Q: How does a small protein grip both a greasy helix face and an exposed strand edge, when one calls for nonpolar side chains and the other for backbone hydrogen bonds? That is the problem posed by the sporulation-specific cell division protein Francci3_3418 from Frankia casuarinae.

The target is: MLRHSSTPAHVVARDLSVDYVTEEGEREAIPGTLRYDPADPFAVELILRPGEEAITWIFARALLAEGIEVPAGTGDVRIRPTRSKGQTVITVSLSSPSGHADLELAKSKVTAFLADCHGQVPAGRESNGIDWNNELHMLLRTRNT

The starting minibinder, 76 residues long, is: MSESLYERAYRVLRMLAVANGQSSSEDGRWHAKAPFKLDGDDVTAEIYINDDDEVVLKIYDKNGNLETTVTFKKVQ

Predicted starting complex, target first:
């Protein structure tokens, strides 16, 4: 992980090749990035660069962590371990009103990313720095700049 | 701490939504509903983005009656 010299944040990012699985069962590799910012401790971003424009999906870190072990998710992002050419890969299925996609990620890349994320904010500790009741009180009672 | 009130409300909304299992593309319309204790009372907070791209916070009492609505607009 490279640290940006002008920010104190410990953002975790790992580039990886993502296989898009076509309807015919062919694999097309596209560049991708997994990103985690401890300031938004519940979320991970999957950034896909199939062309000039990046496409970003946001979902729970806990969903990814569960999905590398057992099928996880019931909504727009579903994650599960699967077999591809004799190897375990992590399949991420994305759904939107405009369509759906199945993506395959190398398990080693996902596992290393999660280890880095958990080094920043341990699993189960996402809320430790957040006082939810105080956040609601502030929104209800004050005009913060 | 240059965060506007809108930005703070949006951050709370997105964090709650993702914590509750929502996922979306970057421009998704987040929605979260969660129980809280407010001054000792059980309430439900609902936070979402309306059709005018404003963050709306609603507080419902224990019987489901709407008690409070606050709307946060982007300010320059």
């Amino acid at each position: 992980m490279l640290r940006h010299s002008s920010t104190p944040a410990h953002v975790v990012a790992r580039d990886l090749s993502v296989d898009y699985v076509t309807e015919e069962g062919e694999r097309e590799a596209i560049p991708g990035t997994l990103r985690y910012d401890p300031a938004d401790p519940f979320a991970v971003e999957l950034i896909l660069r199939p062309g000039e424009e990046a496409i970003t999906w946001i979902f729970a870190r806990a969903l990814l962590a569960e999905g590398i072990e057992v099928p996880a998710g019931t909504g727009d992002v579903r994650i599960r371990p699967t077999r591809s050419k004799g190897q375990t890969v992590i399949t991420v299925s994305l759904s939107s009103p405009s369509g759906h996609a199945d993506l395959e990620l190398a398990k080693s890349k996902v596992t290393a990313f999660l280890a880095d994320c958990h080094g920043q904010v341990p699993a189960g500790r996402e809320s430790n720095g957040i006082d939810w009741n105080n956040e609601l009180h502030m929104l209800l009672r004050t005009r913060n700049t | 701490m240059s965060e506007s009130l809108y930005e703070r409300a949006y951050r709370v909304l997105r964090m709650l939504a993702v914590a509750n299992g929502q996922s979306s593309s970057e421009d998704g319309r987040w929605h979260a509903k969660a129980p809280f204790k407010l001054d000792g009372d059980d309430v439900t907070a609902e936070i979402y983005i309306n059709d005018d791209d404003e963050v709306v916070l609603k507080i419902y009492d224990k019987n489901g009656n709407l008690e409070t609505t606050v709307t946060f607009k982007k300010v320059q």

A: Every structure and binding effect here is computed, not measured. The binder's helix and sheet surround the target helix bearing W132, L136, L139 and L140. The binder helix also reaches target F42, and the following loop runs along the target strand at T56 to I58.

Q: Round 1 changes the binder's F to M at position 36. What happens?

A: F36, in the first strand, lies against target W132, N133 and L136. Predicted binding is essentially unchanged, so the start remains the running best. Methionine still meets W132 and L136, suggesting that the ring is dispensable.

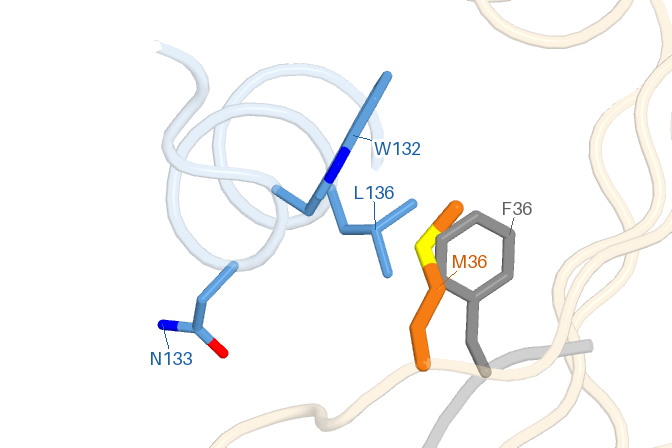
F to M at position 36, with the old side chain gray, the new one orange, and target W132, N133 and L136 blue. Here and below, any dashes link polar atoms that lie close in one sampled model; the discussion ignores those that don't recur across predictions.

Q: Round 2 combines V to I at position 18, Q to K at position 22 and S to G at position 24.

A: Helical V18 touches target F42, A43 and A60. In the loop, Q22 grazes target F59 and S24 pairs its backbone with target I58. Predicted binding is about the same, and nothing is kept. Isoleucine adds target I58 and F59, lysine finds no lasting partner, and glycine preserves the backbone bond.

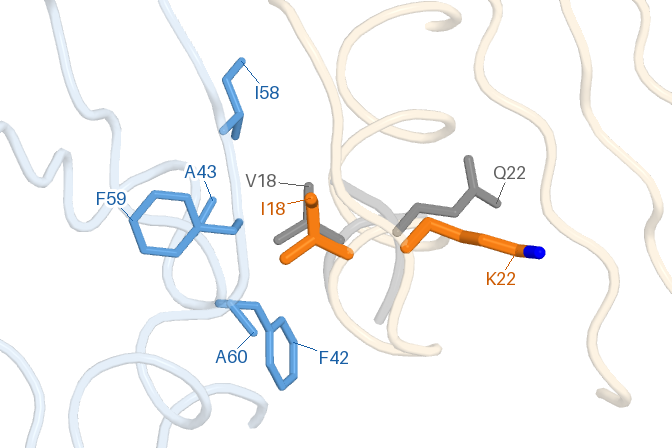
V to I at position 18 and Q to K at position 22, with target F42, A43, I58, F59 and A60.

Q: Round 3 pairs S to G at position 24 with E to A at position 26.

A: S24 and E26 make backbone hydrogen bonds to target I58 and T56, respectively. This design is predicted to bind slightly more tightly and becomes the running best. Both bonds persist, and A26 also touches target I58. Smaller residues may fit the strand edge better, though neither substitution is isolated.

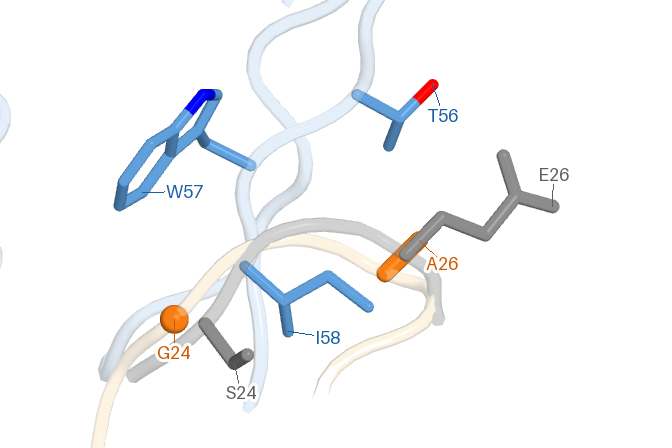
E to A at position 26 and S to G at position 24, with target T56, W57 and I58.

Q: What about A to I at position 19 in round 4?

A: A19, late in the helix, rests against target F42. The substitution is computed to be strongly unfavorable and is dropped. Isoleucine also reaches target W132, but binder V18 loses target A43 and binder S23 loses target F59. The bulk probably displaces its neighbors.

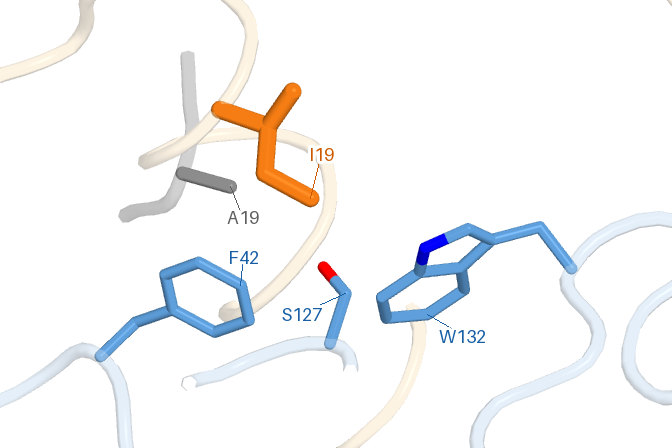
A to I at position 19, with target F42, S127 and W132.

Q: Round 5 brings M to R at position 15 and F to L at position 72.

A: Helical M15 contacts target D40, I130 and W132, while F72, in the fourth strand, covers target L139. Predicted binding is reduced, so both are discarded. Arginine stays near D40 without forming a salt bridge, and binder R8, A9 and L72 all lose target L139. Either substitution could be responsible.

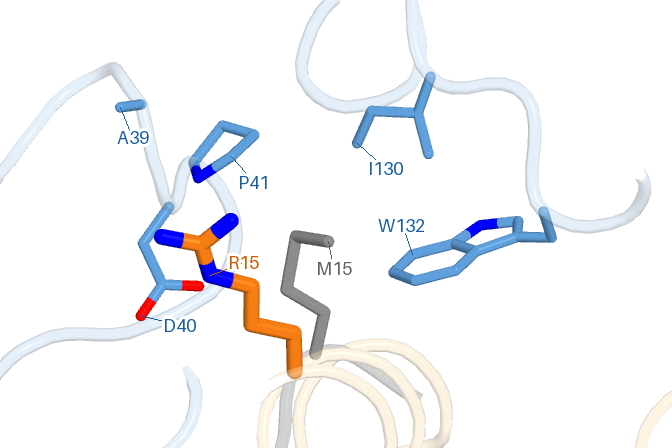
M to R at position 15, with target D40, I130 and W132.

Q: And round 6, G to V at position 24?

A: G24 shares a backbone hydrogen bond with target I58. The variant is predicted to bind more weakly, and glycine stays. The bond survives, but binder R14 and S23 lose target I58 and F59, respectively. Branched valine may crowd the loop.

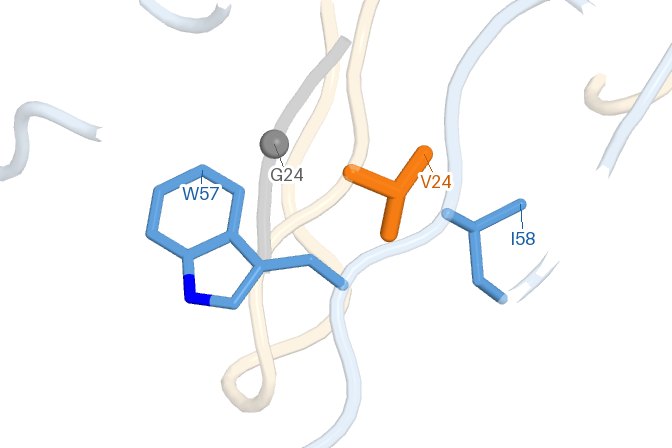
G to V at position 24, with target W57 and I58.

Q: Round 7 joins S to G at position 23 with G to V at position 24.

A: Beside G24's bond to target I58, S23 touches target F59 and V77 and hydrogen-bonds to the latter's backbone. The pair is predicted to destabilize the complex greatly and is rejected. Position 23 loses its hold, and the backbone bonds to target I58 and T56 disappear. Since valine alone costs less, serine probably helps anchor the loop.

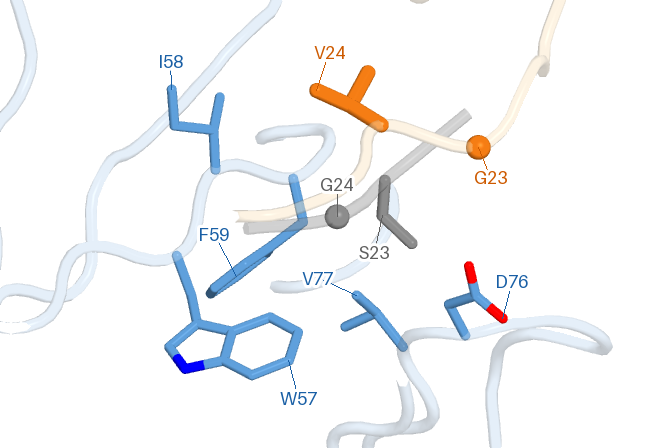
S to G at position 23 and G to V at position 24, with target I58, F59 and V77.

Q: Round 8 has G to V at position 24 and T to V at position 68.

A: G24 pairs with target I58, whereas T68, in the fourth strand, only brushes target L140 and R143. Predicted binding is sharply reduced, and neither is kept. V68 remains peripheral, yet the loop loses its hydrogen bonds to target T56, I58 and V77. The contacts at position 68 do not explain the added damage.

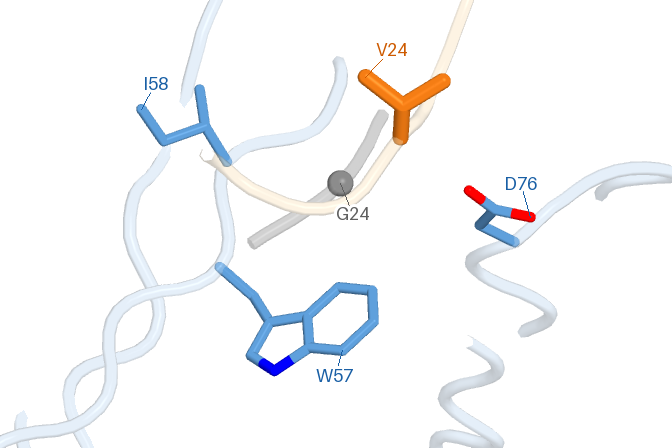
G to V at position 24, with target W57, I58 and D76.

Q: In round 9, what follows from A to L at position 19 with G to V at position 24?

A: A19 meets target F42, and G24 bonds to target I58. The combination is computed to be highly unfavorable and is set aside. Leucine keeps target F42, but binder V18 loses it, V24 loses the backbone bond, and S23 leaves target V77. Both positions seem short of room.

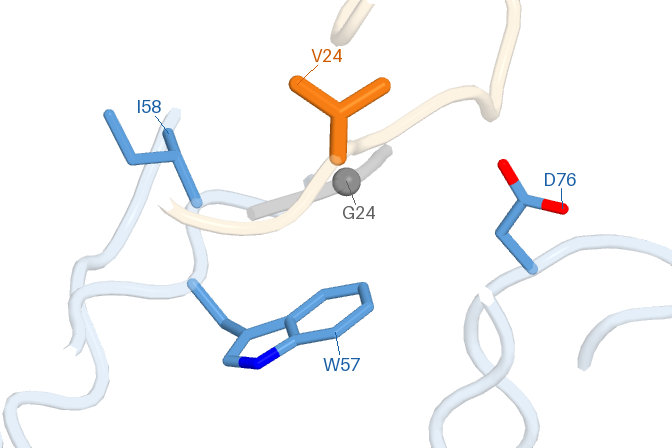
G to V at position 24, shown with target W57, I58 and D76.

Q: Round 10 is K to L at position 37.

A: K37, in the first strand, hydrogen-bonds through its backbone to target N133. The variant is predicted to bind far more weakly, so lysine stays. That bond remains, while contacts elsewhere with target L139, A43 and F59 are lost. No local contact accounts for this.

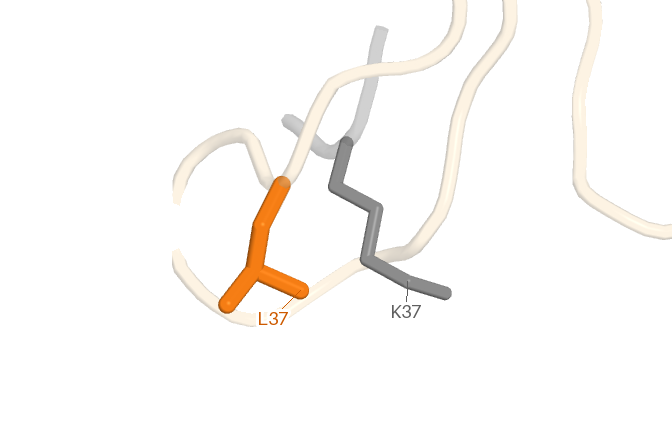
K to L at position 37, with no target residue near enough to draw.

Q: How does round 11, S to P at position 25, fare?

A: S25 leans on target W57 from the loop. Predicted binding is slightly improved, and proline joins the running best. It touches the same tryptophan, so the gain may come from stiffening the loop or offering that ring a less polar surface.

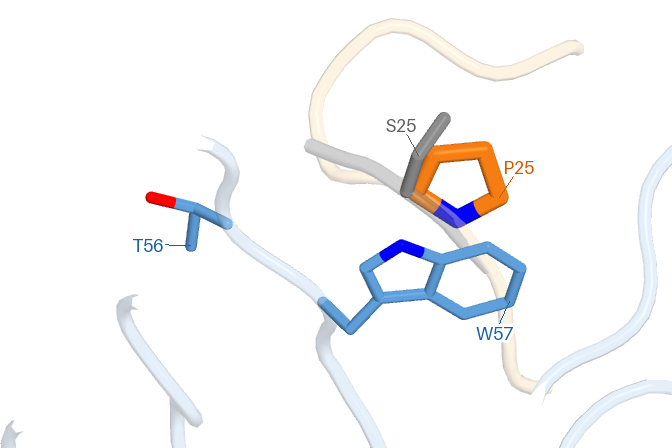
S to P at position 25, with target T56 and W57.

Q: Round 12 makes A to V at position 19, A to N at position 26 and A to F at position 45.

A: A19 touches target F42, A26 touches target T56 and I58, and A45, in the second strand, touches target L136. The set is predicted to destabilize the complex and is dropped. These contacts persist, except that asparagine loses I58. Crowding is plausible, but no single substitution can be blamed.

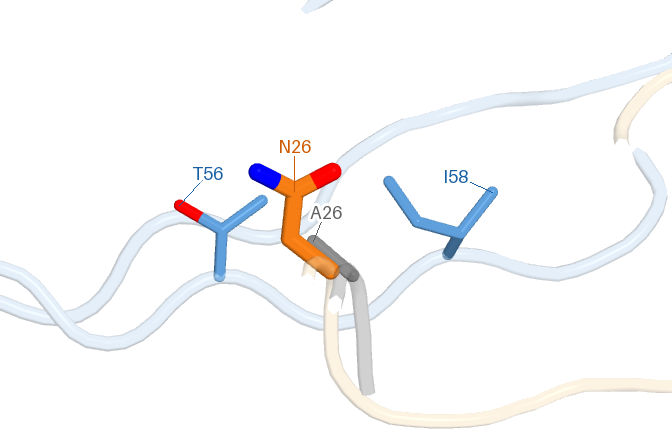
A to N at position 26, with target T56 and I58.

Q: What of L to Y at position 16 in round 13?

A: Helical L16 sits against target W132. Predicted binding is effectively unchanged, and leucine is retained. Tyrosine meets the same tryptophan, suggesting that either side chain supplies enough nonpolar surface.

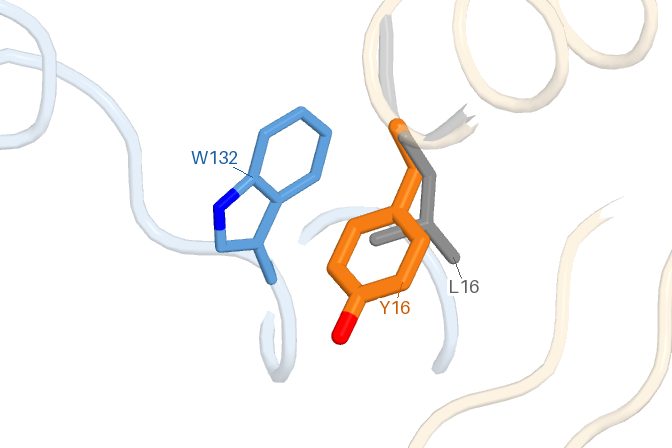
L to Y at position 16, with target W132.

Q: Round 14 is G to W at position 24.

A: G24 holds target I58 through its backbone. The substitution is computed to be very unfavorable and is discarded. Tryptophan keeps the bond and lies against I58, but binder R14 loses that residue. As with valine, a bulky side chain seems to disturb its surroundings.

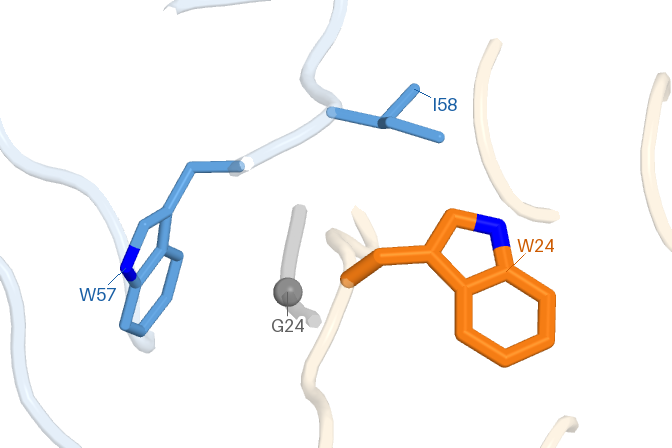
G to W at position 24, with target W57 and I58.

Q: And A to E at position 26 in round 15?

A: A26 pairs with target T56 and touches target I58. Predicted binding is about the same, so alanine stays. Glutamate preserves both interactions. This reversal hints that glycine supplied the small gain in round 3, although the loop now also contains proline.

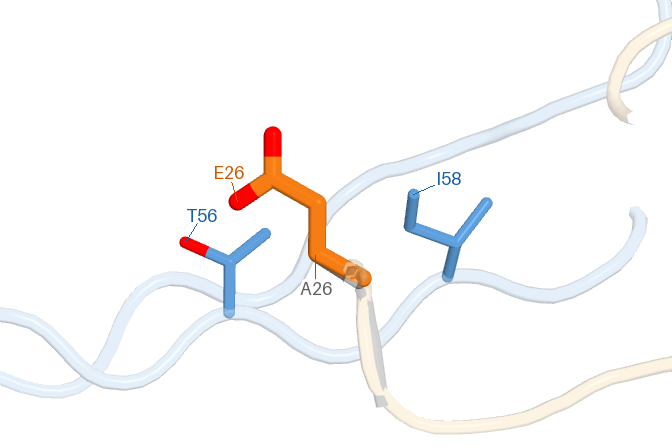
A to E at position 26, with target T56 and I58.

Q: Round 16 combines M to H at position 1, L to M at position 5 and M to Q at position 15.

A: M1 has no stable partner. In the helix, L5 touches target T142, and M15 touches target D40 and W132. The set is predicted to stabilize the complex and becomes the running best. H1 stays free, M5 adds target L139, and Q15 keeps its neighbors while hydrogen-bonding to the backbone of target A39. Binder R11 also gains a salt bridge to target E135. The added nonpolar contact and polar bonds may all help, but their effects cannot be separated.

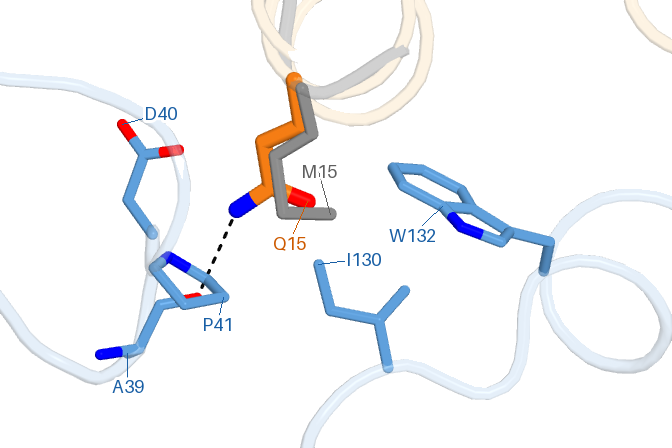
M to Q at position 15, with target A39, D40 and W132.

Q: Round 17 is N to L at position 20.

A: N20, at the helix's end, makes no consistent contact with the target. The variant is predicted to bind more tightly and is carried forward. Leucine makes none either, so direct contact does not explain the gain. Its greater preference for helices might steady the binder.

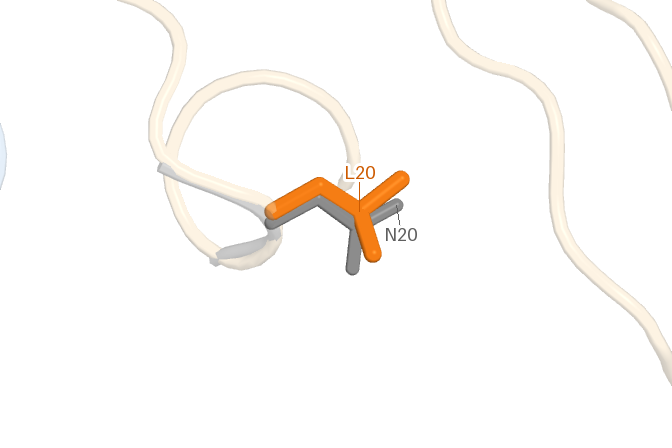
N to L at position 20, with no target residue near enough to draw.

Q: Round 18 brings V to Y at position 18, F to E at position 36 and L to F at position 57.

A: V18 contacts target F42, A43 and A60, and F36 contacts target W132 and L136. L57, in the third strand, meets target L139 and L140. Predicted binding is greatly reduced, and the set is rejected. The binder shifts on the target. Tyrosine hydrogen-bonds to the backbone of target I58 and F59, and phenylalanine keeps leucine's partners, but glutamate disengages. A charge facing the greasy helix is a likely cost, though the larger rings may contribute.

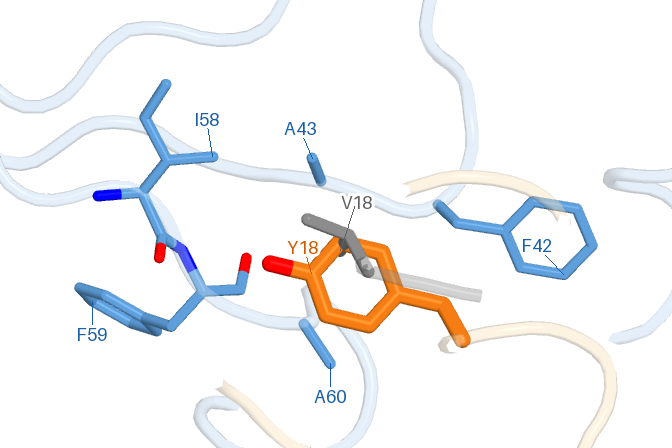
V to Y at position 18, with target F42, A43, I58, F59 and A60.

Q: Which design is best overall?

A: The running best from round 17 is predicted to bind far more tightly than the start, with a confidently modelled interface. Its new residues are H1, M5, Q15, L20, G24, P25 and A26.

Its sequence is: HSESMYERAYRVLRQLAVALGQSGPADGRWHAKAPFKLDGDDVTAEIYINDDDEVVLKIYDKNGNLETTVTFKKVQ

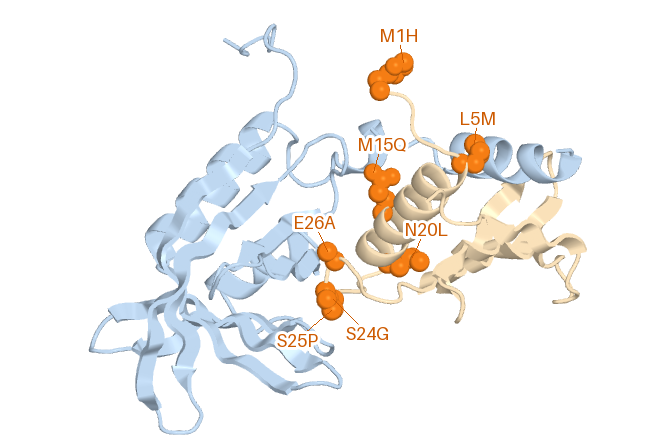
The final complex, with the target pale blue, the binder pale orange, and side chains that differ from the start as orange spheres.

Q: What does this target want from a binder?

A: The predictions favor nonpolar cover for target W132, L136, L139 and L140, supplied by binder M5, V12, L16, F36, L38, L57, I59 and F72. Methionine is tolerated at position 36 and tyrosine at position 16. Polar contacts border this patch: binder R8 and R11 pair with target E135, binder R14 with target D40, and binder Q15 with the backbone of target A39.

Along the target's strand edge, they favor a close-fitting binder loop, with serine at 23 for its hydrogen bond, glycine at 24 and, slightly, proline at 25. Position 26 bonds through its backbone and accepts alanine or glutamate. They also favor small alanine at 19 against target F42 and, for less clear reasons, leucine at 20 and lysine at 37.

The predictions argue most clearly against bulk at binder positions 19 and 24, even when it adds a contact. More tentatively, since these substitutions come with others, they argue against removing the serine at 23, shrinking the phenylalanine at 72 or placing a charge at 36.